The target was the small ribosomal subunit protein bS6 from Candidatus Gottesmanbacteria. The site comprised a face of β-strands, mixing hydrophobic and charged side chains, and an adjoining loop.

Target sequence: MRTYELMVVAKPDFPVDDEARRKSLVQDLVGEGVSVDTISVVGKKRLAYEIKKQTEGVYLLATLTGQSIKNAEIQKRANVNASVLRFLLIIKH

Starting antibody Fv: VH: EVKLVESGGGLVKLGGSLKLSCAASGFTFSKYWMSWVRQTPEKRLELVAAINPDGSSTYYPDTVKGLFTISRDNAKNTLYLQMSRLKSEDTALYYCTRDEVINGFFLGIKYWGQGTSVTVSS VL: DIVLTQSTSSLSASLGDRVTITCRASQDVYNFLSWYQQRPDGTVKLLIYYSDLLHSGVPSRFSGSGSGTDYSLTITNLEQEDIATYFCQQSVNNDGYTFGGGTKLEIK

Numbering runs sequentially along each chain. Antibody residues are marked heavy or light, and all others belong to the target. Every structure and effect on binding came from computation rather than experiment.

## Heavy F105L

Heavy Phe105, in CDR-H3, lay against Met7, Val9, Tyr59, Arg86, Phe87 and Leu88. The model suggested that F105L left affinity far lower than at the start. Leucine retained only Met7, Tyr59 and Leu88, probably being too small to span this patch. The starting design remained the current lead.

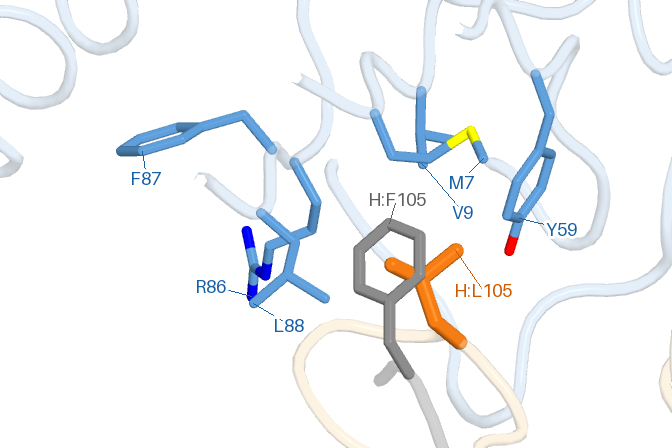
Heavy F105L (old side chain gray, new orange) with target Met7, Val9, Tyr59 and Leu88 (blue). Dashes in these pictures mark polar contacts in a single prediction; the description keeps to bonds found in a majority of the models.

## Light D95Q

Light Asp95, in CDR-L3, grazed Arg86. The D95Q variant was predicted to outperform the current lead and replaced it. Glutamine only brushed Ala48, and hydrogen bonds were lost elsewhere, so the contacts did not explain the gain.

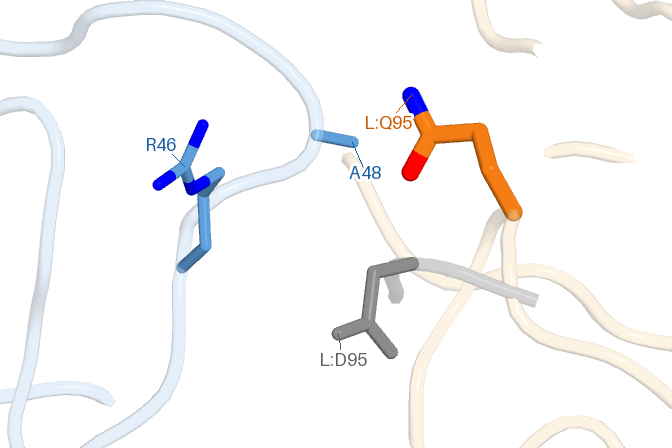
Light D95Q with target Arg46 and Ala48.

## Heavy N103Y

Heavy Asn103, in CDR-H3, hydrogen-bonded to the Phe87 backbone. Relative to the current lead, N103Y was computed to be far worse. Tyrosine leaned on Arg86 but lost that bond, suggesting that the small amide suited the exposed backbone better.

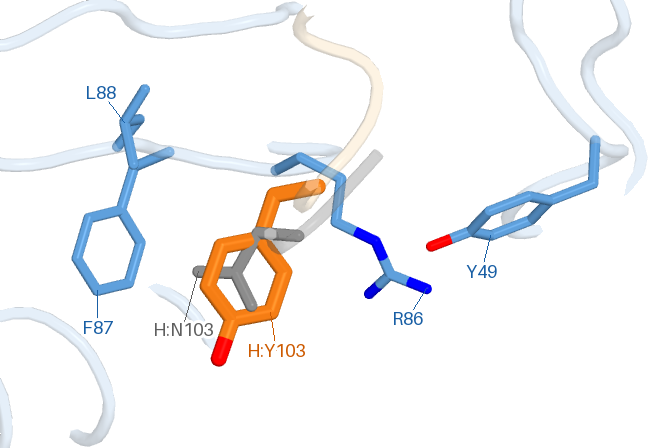
Heavy N103Y with target Arg86 and Phe87.

## Light V92F

Light Val92, in CDR-L3, scarcely reached Lys45. The V92F variant was predicted to bind more strongly than the current lead and was carried forward. The ring rested on Val42 and Lys45, probably burying nonpolar surface beyond the reach of valine.

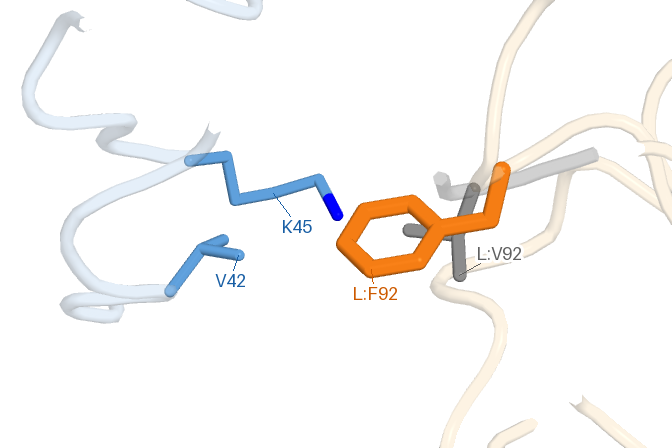
Light V92F with target Val42 and Lys45.

## Light F92E

F92E put a carboxylate where light Phe92 met Val42 and Lys45. The model indicated much lower affinity than for the current lead. Glutamate formed a salt bridge with Lys45 but left Val42, and the charge pair apparently could not replace nonpolar packing.

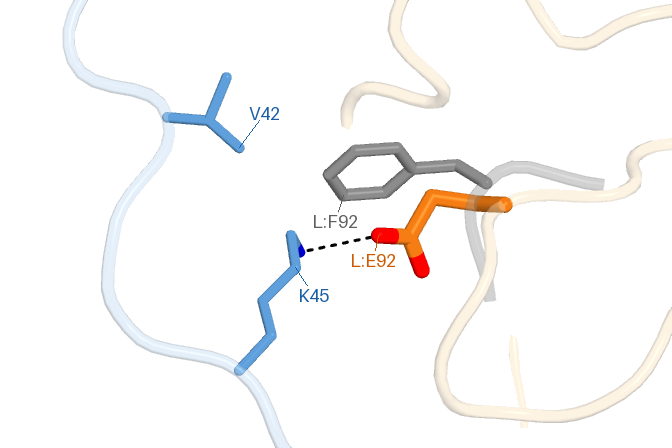
Light F92E with target Val42 and Lys45.

## Heavy W33I

Heavy Trp33, in CDR-H1, rested against Ala48 in the target loop. In the prediction, W33I performed worse than the current lead. Isoleucine made no stable target contact, presumably lacking the reach of the indole.

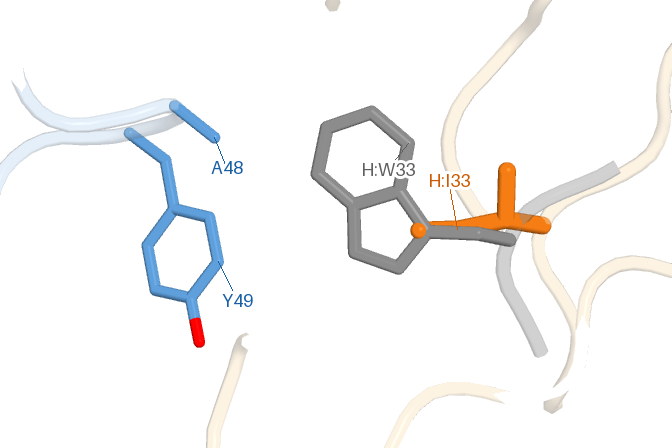
Heavy W33I with target Ala48 and Tyr49.

## Heavy L107V

Heavy Leu107, in CDR-H3, sat against Leu88. The computed comparison placed L107V far below the current lead. Valine, one carbon shorter, only skimmed Leu88, suggesting that this hydrophobic contact depended on side-chain length.

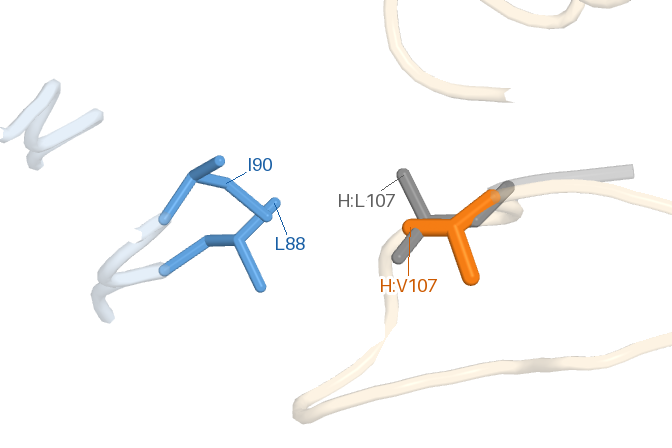
Heavy L107V with target Leu88 and Ile90.

## Light Y50R

Light Tyr50, in CDR-L2, hydrogen-bonded to Glu5 and lay across Glu5, Ile90 and Lys92. Predicted binding of the Y50R variant was far weaker than that of the current lead. Arginine formed a salt bridge with Glu5 and kept Ile90 but lost Lys92, while heavy Leu107 lost its packing against Leu88. A positive charge beside Lys92 may have been unfavorable.

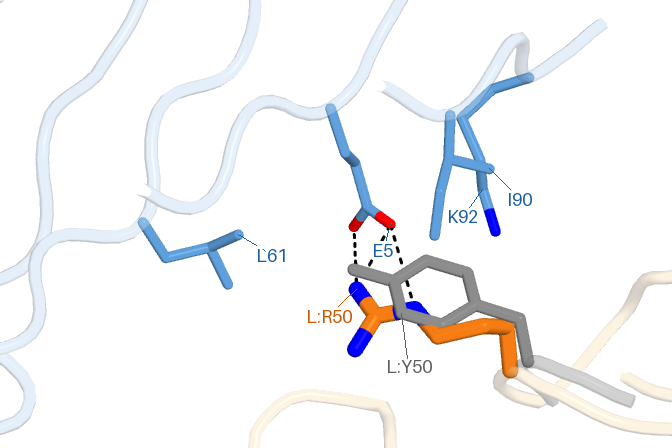
Light Y50R with target Glu5, Ile90 and Lys92.

## Light N94K

Light Asn94, in CDR-L3, contacted Ala48. The model suggested that N94K lowered affinity relative to the current lead. Lysine also contacted Ala48, leaving the decline without a clear structural cause.

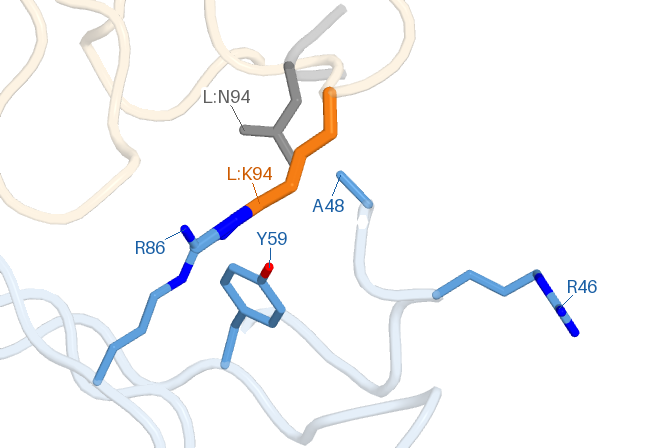
Light N94K with target Arg46, Ala48 and Tyr59.

## Heavy G104I

Heavy Gly104, in CDR-H3, made glancing contact with Ala48, Tyr49 and Arg86. The G104I variant performed better in the model and became the current lead. Isoleucine settled against all three, and hydrogen bonds appeared from heavy Asn103 to Tyr49 and from light Gln95 to the Ala48 backbone. The side chain probably filled space beside the target loop, outweighing the Arg86 interactions that its neighbors gave up.

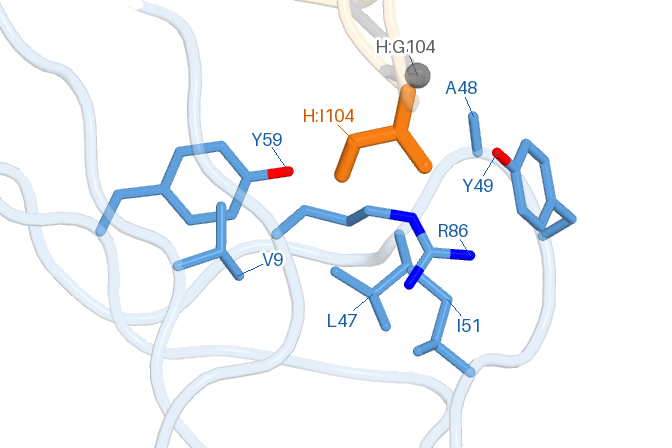
Heavy G104I with target Ala48, Tyr49 and Arg86.

## Heavy F106S

Heavy Phe106, in CDR-H3, lightly brushed Ala48. F106S was computed to be roughly equivalent to the current lead and was not kept. Serine had no persistent target contact, and although nearby contacts shifted, the ring appeared to have contributed little.

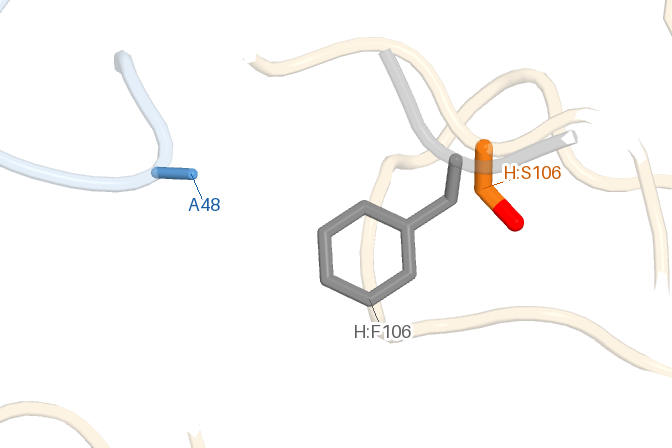
Heavy F106S with target Ala48.

## Heavy F105L beside heavy Ile104

F105L recurred in the updated background, where heavy Phe105 touched Met7, Val9, Tyr59, Phe87 and Leu88. The variant was predicted to bind far less strongly than the current lead. Leucine again lost Val9 and Phe87, and the added bulk next door apparently did not compensate.

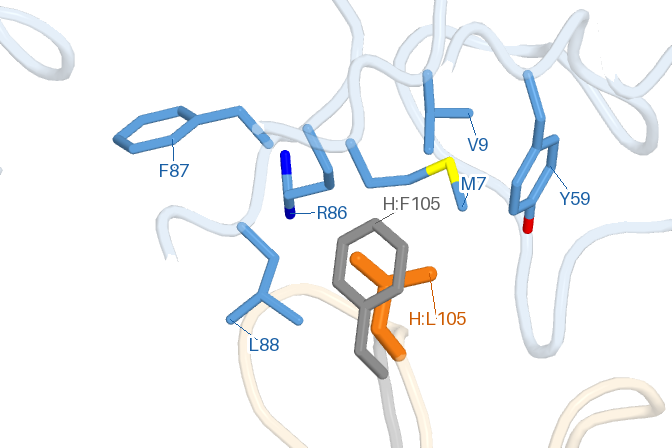
Heavy F105L with target Met7, Val9, Tyr59, Phe87 and Leu88.

## Light Y50A

Y50A removed the light Tyr50 ring that met Glu5, Ile90 and Lys92. Modelled affinity fell below that of the current lead. Alanine made only a backbone hydrogen bond to Lys92. The penalty was milder than with arginine, consistent with both edits losing the ring but only arginine adding an awkward charge.

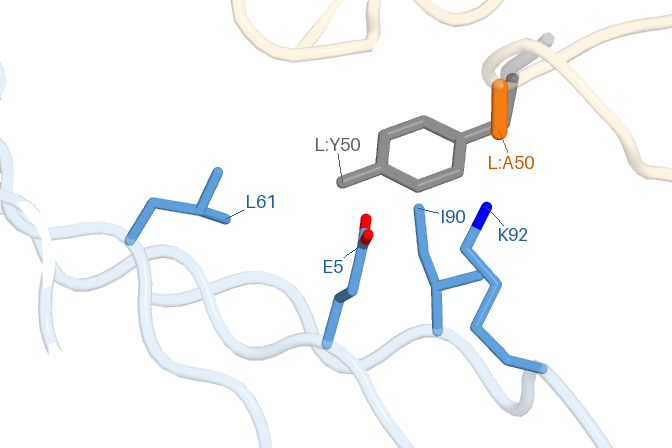
Light Y50A with target Glu5, Ile90 and Lys92.

## Heavy F105Y

F105Y added a hydroxyl to heavy Phe105, amid Met7, Val9, Tyr59, Phe87 and Leu88. The variant was predicted to perform far worse than the current lead. Tyrosine kept those partners and hydrogen-bonded to the Met7 backbone, so its own contacts did not explain the drop. Burying the hydroxyl may have been costly, and heavy Asn103 also lost its bond to Tyr49.

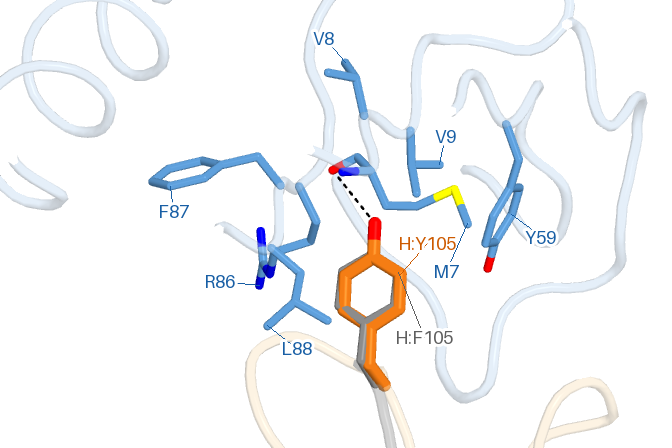
Heavy F105Y with target Met7, Val9, Tyr59, Phe87 and Leu88.

## Heavy N103I

Heavy Asn103 now touched Arg86 and hydrogen-bonded to Tyr49 and the Phe87 backbone. Set against the current lead, N103I was computed to be worse. Isoleucine kept only Arg86, and several contacts elsewhere disappeared. As with tyrosine, packing seemed a poor substitute for hydrogen bonding.

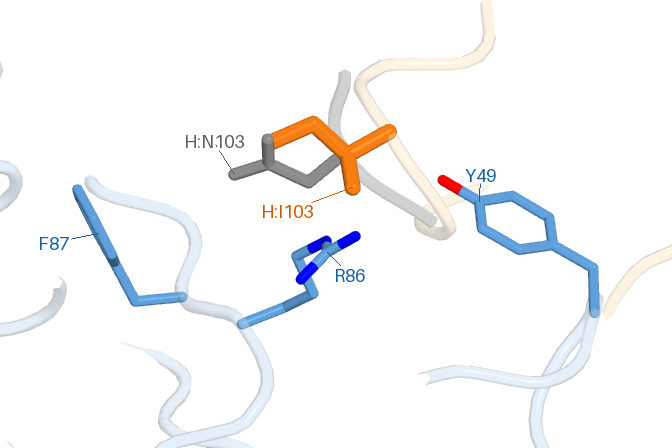
Heavy N103I with target Tyr49, Arg86 and Phe87.

## Final design and target preferences

The best design combined light D95Q + light V92F + heavy G104I. It was predicted to bind far better than the start, with a confidently modelled interface.

Final sequence: VH: EVKLVESGGGLVKLGGSLKLSCAASGFTFSKYWMSWVRQTPEKRLELVAAINPDGSSTYYPDTVKGLFTISRDNAKNTLYLQMSRLKSEDTALYYCTRDEVINIFFLGIKYWGQGTSVTVSS VL: DIVLTQSTSSLSASLGDRVTITCRASQDVYNFLSWYQQRPDGTVKLLIYYSDLLHSGVPSRFSGSGSGTDYSLTITNLEQEDIATYFCQQSFNNQGYTFGGGTKLEIK

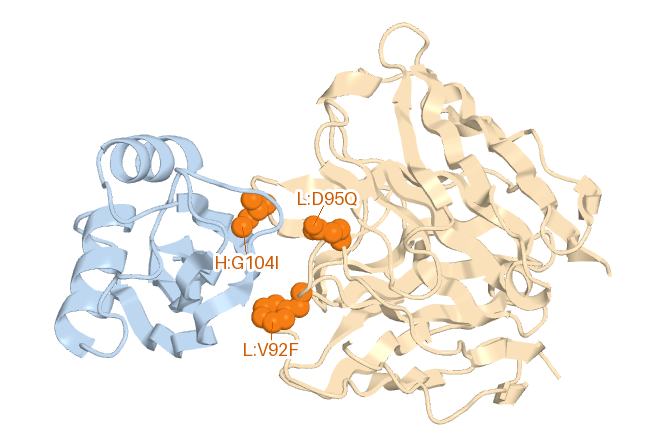
The final complex, with the target pale blue, the antibody pale orange and the changed side chains as orange spheres.

The predictions favored closely fitted nonpolar side chains on the strands: phenylalanine at heavy 105 over the patch around Met7, leucine at heavy 107 against Leu88, and phenylalanine at light 92 over Val42 and Lys45. At the target loop they favored isoleucine at heavy 104, tryptophan at heavy 33 and, for unclear reasons, glutamine at light 95. Heavy Asn103 and light Tyr50 were preferred where the Phe87 backbone and Glu5 offered hydrogen bonds, whereas heavy 106 tolerated serine.

The predictions disfavored shortening the contacting hydrophobic residues, adding a hydroxyl at heavy 105, enlarging heavy 103 and placing lysine at light 94. They also weighed against trading aromatic packing for a salt bridge at light 50 or light 92.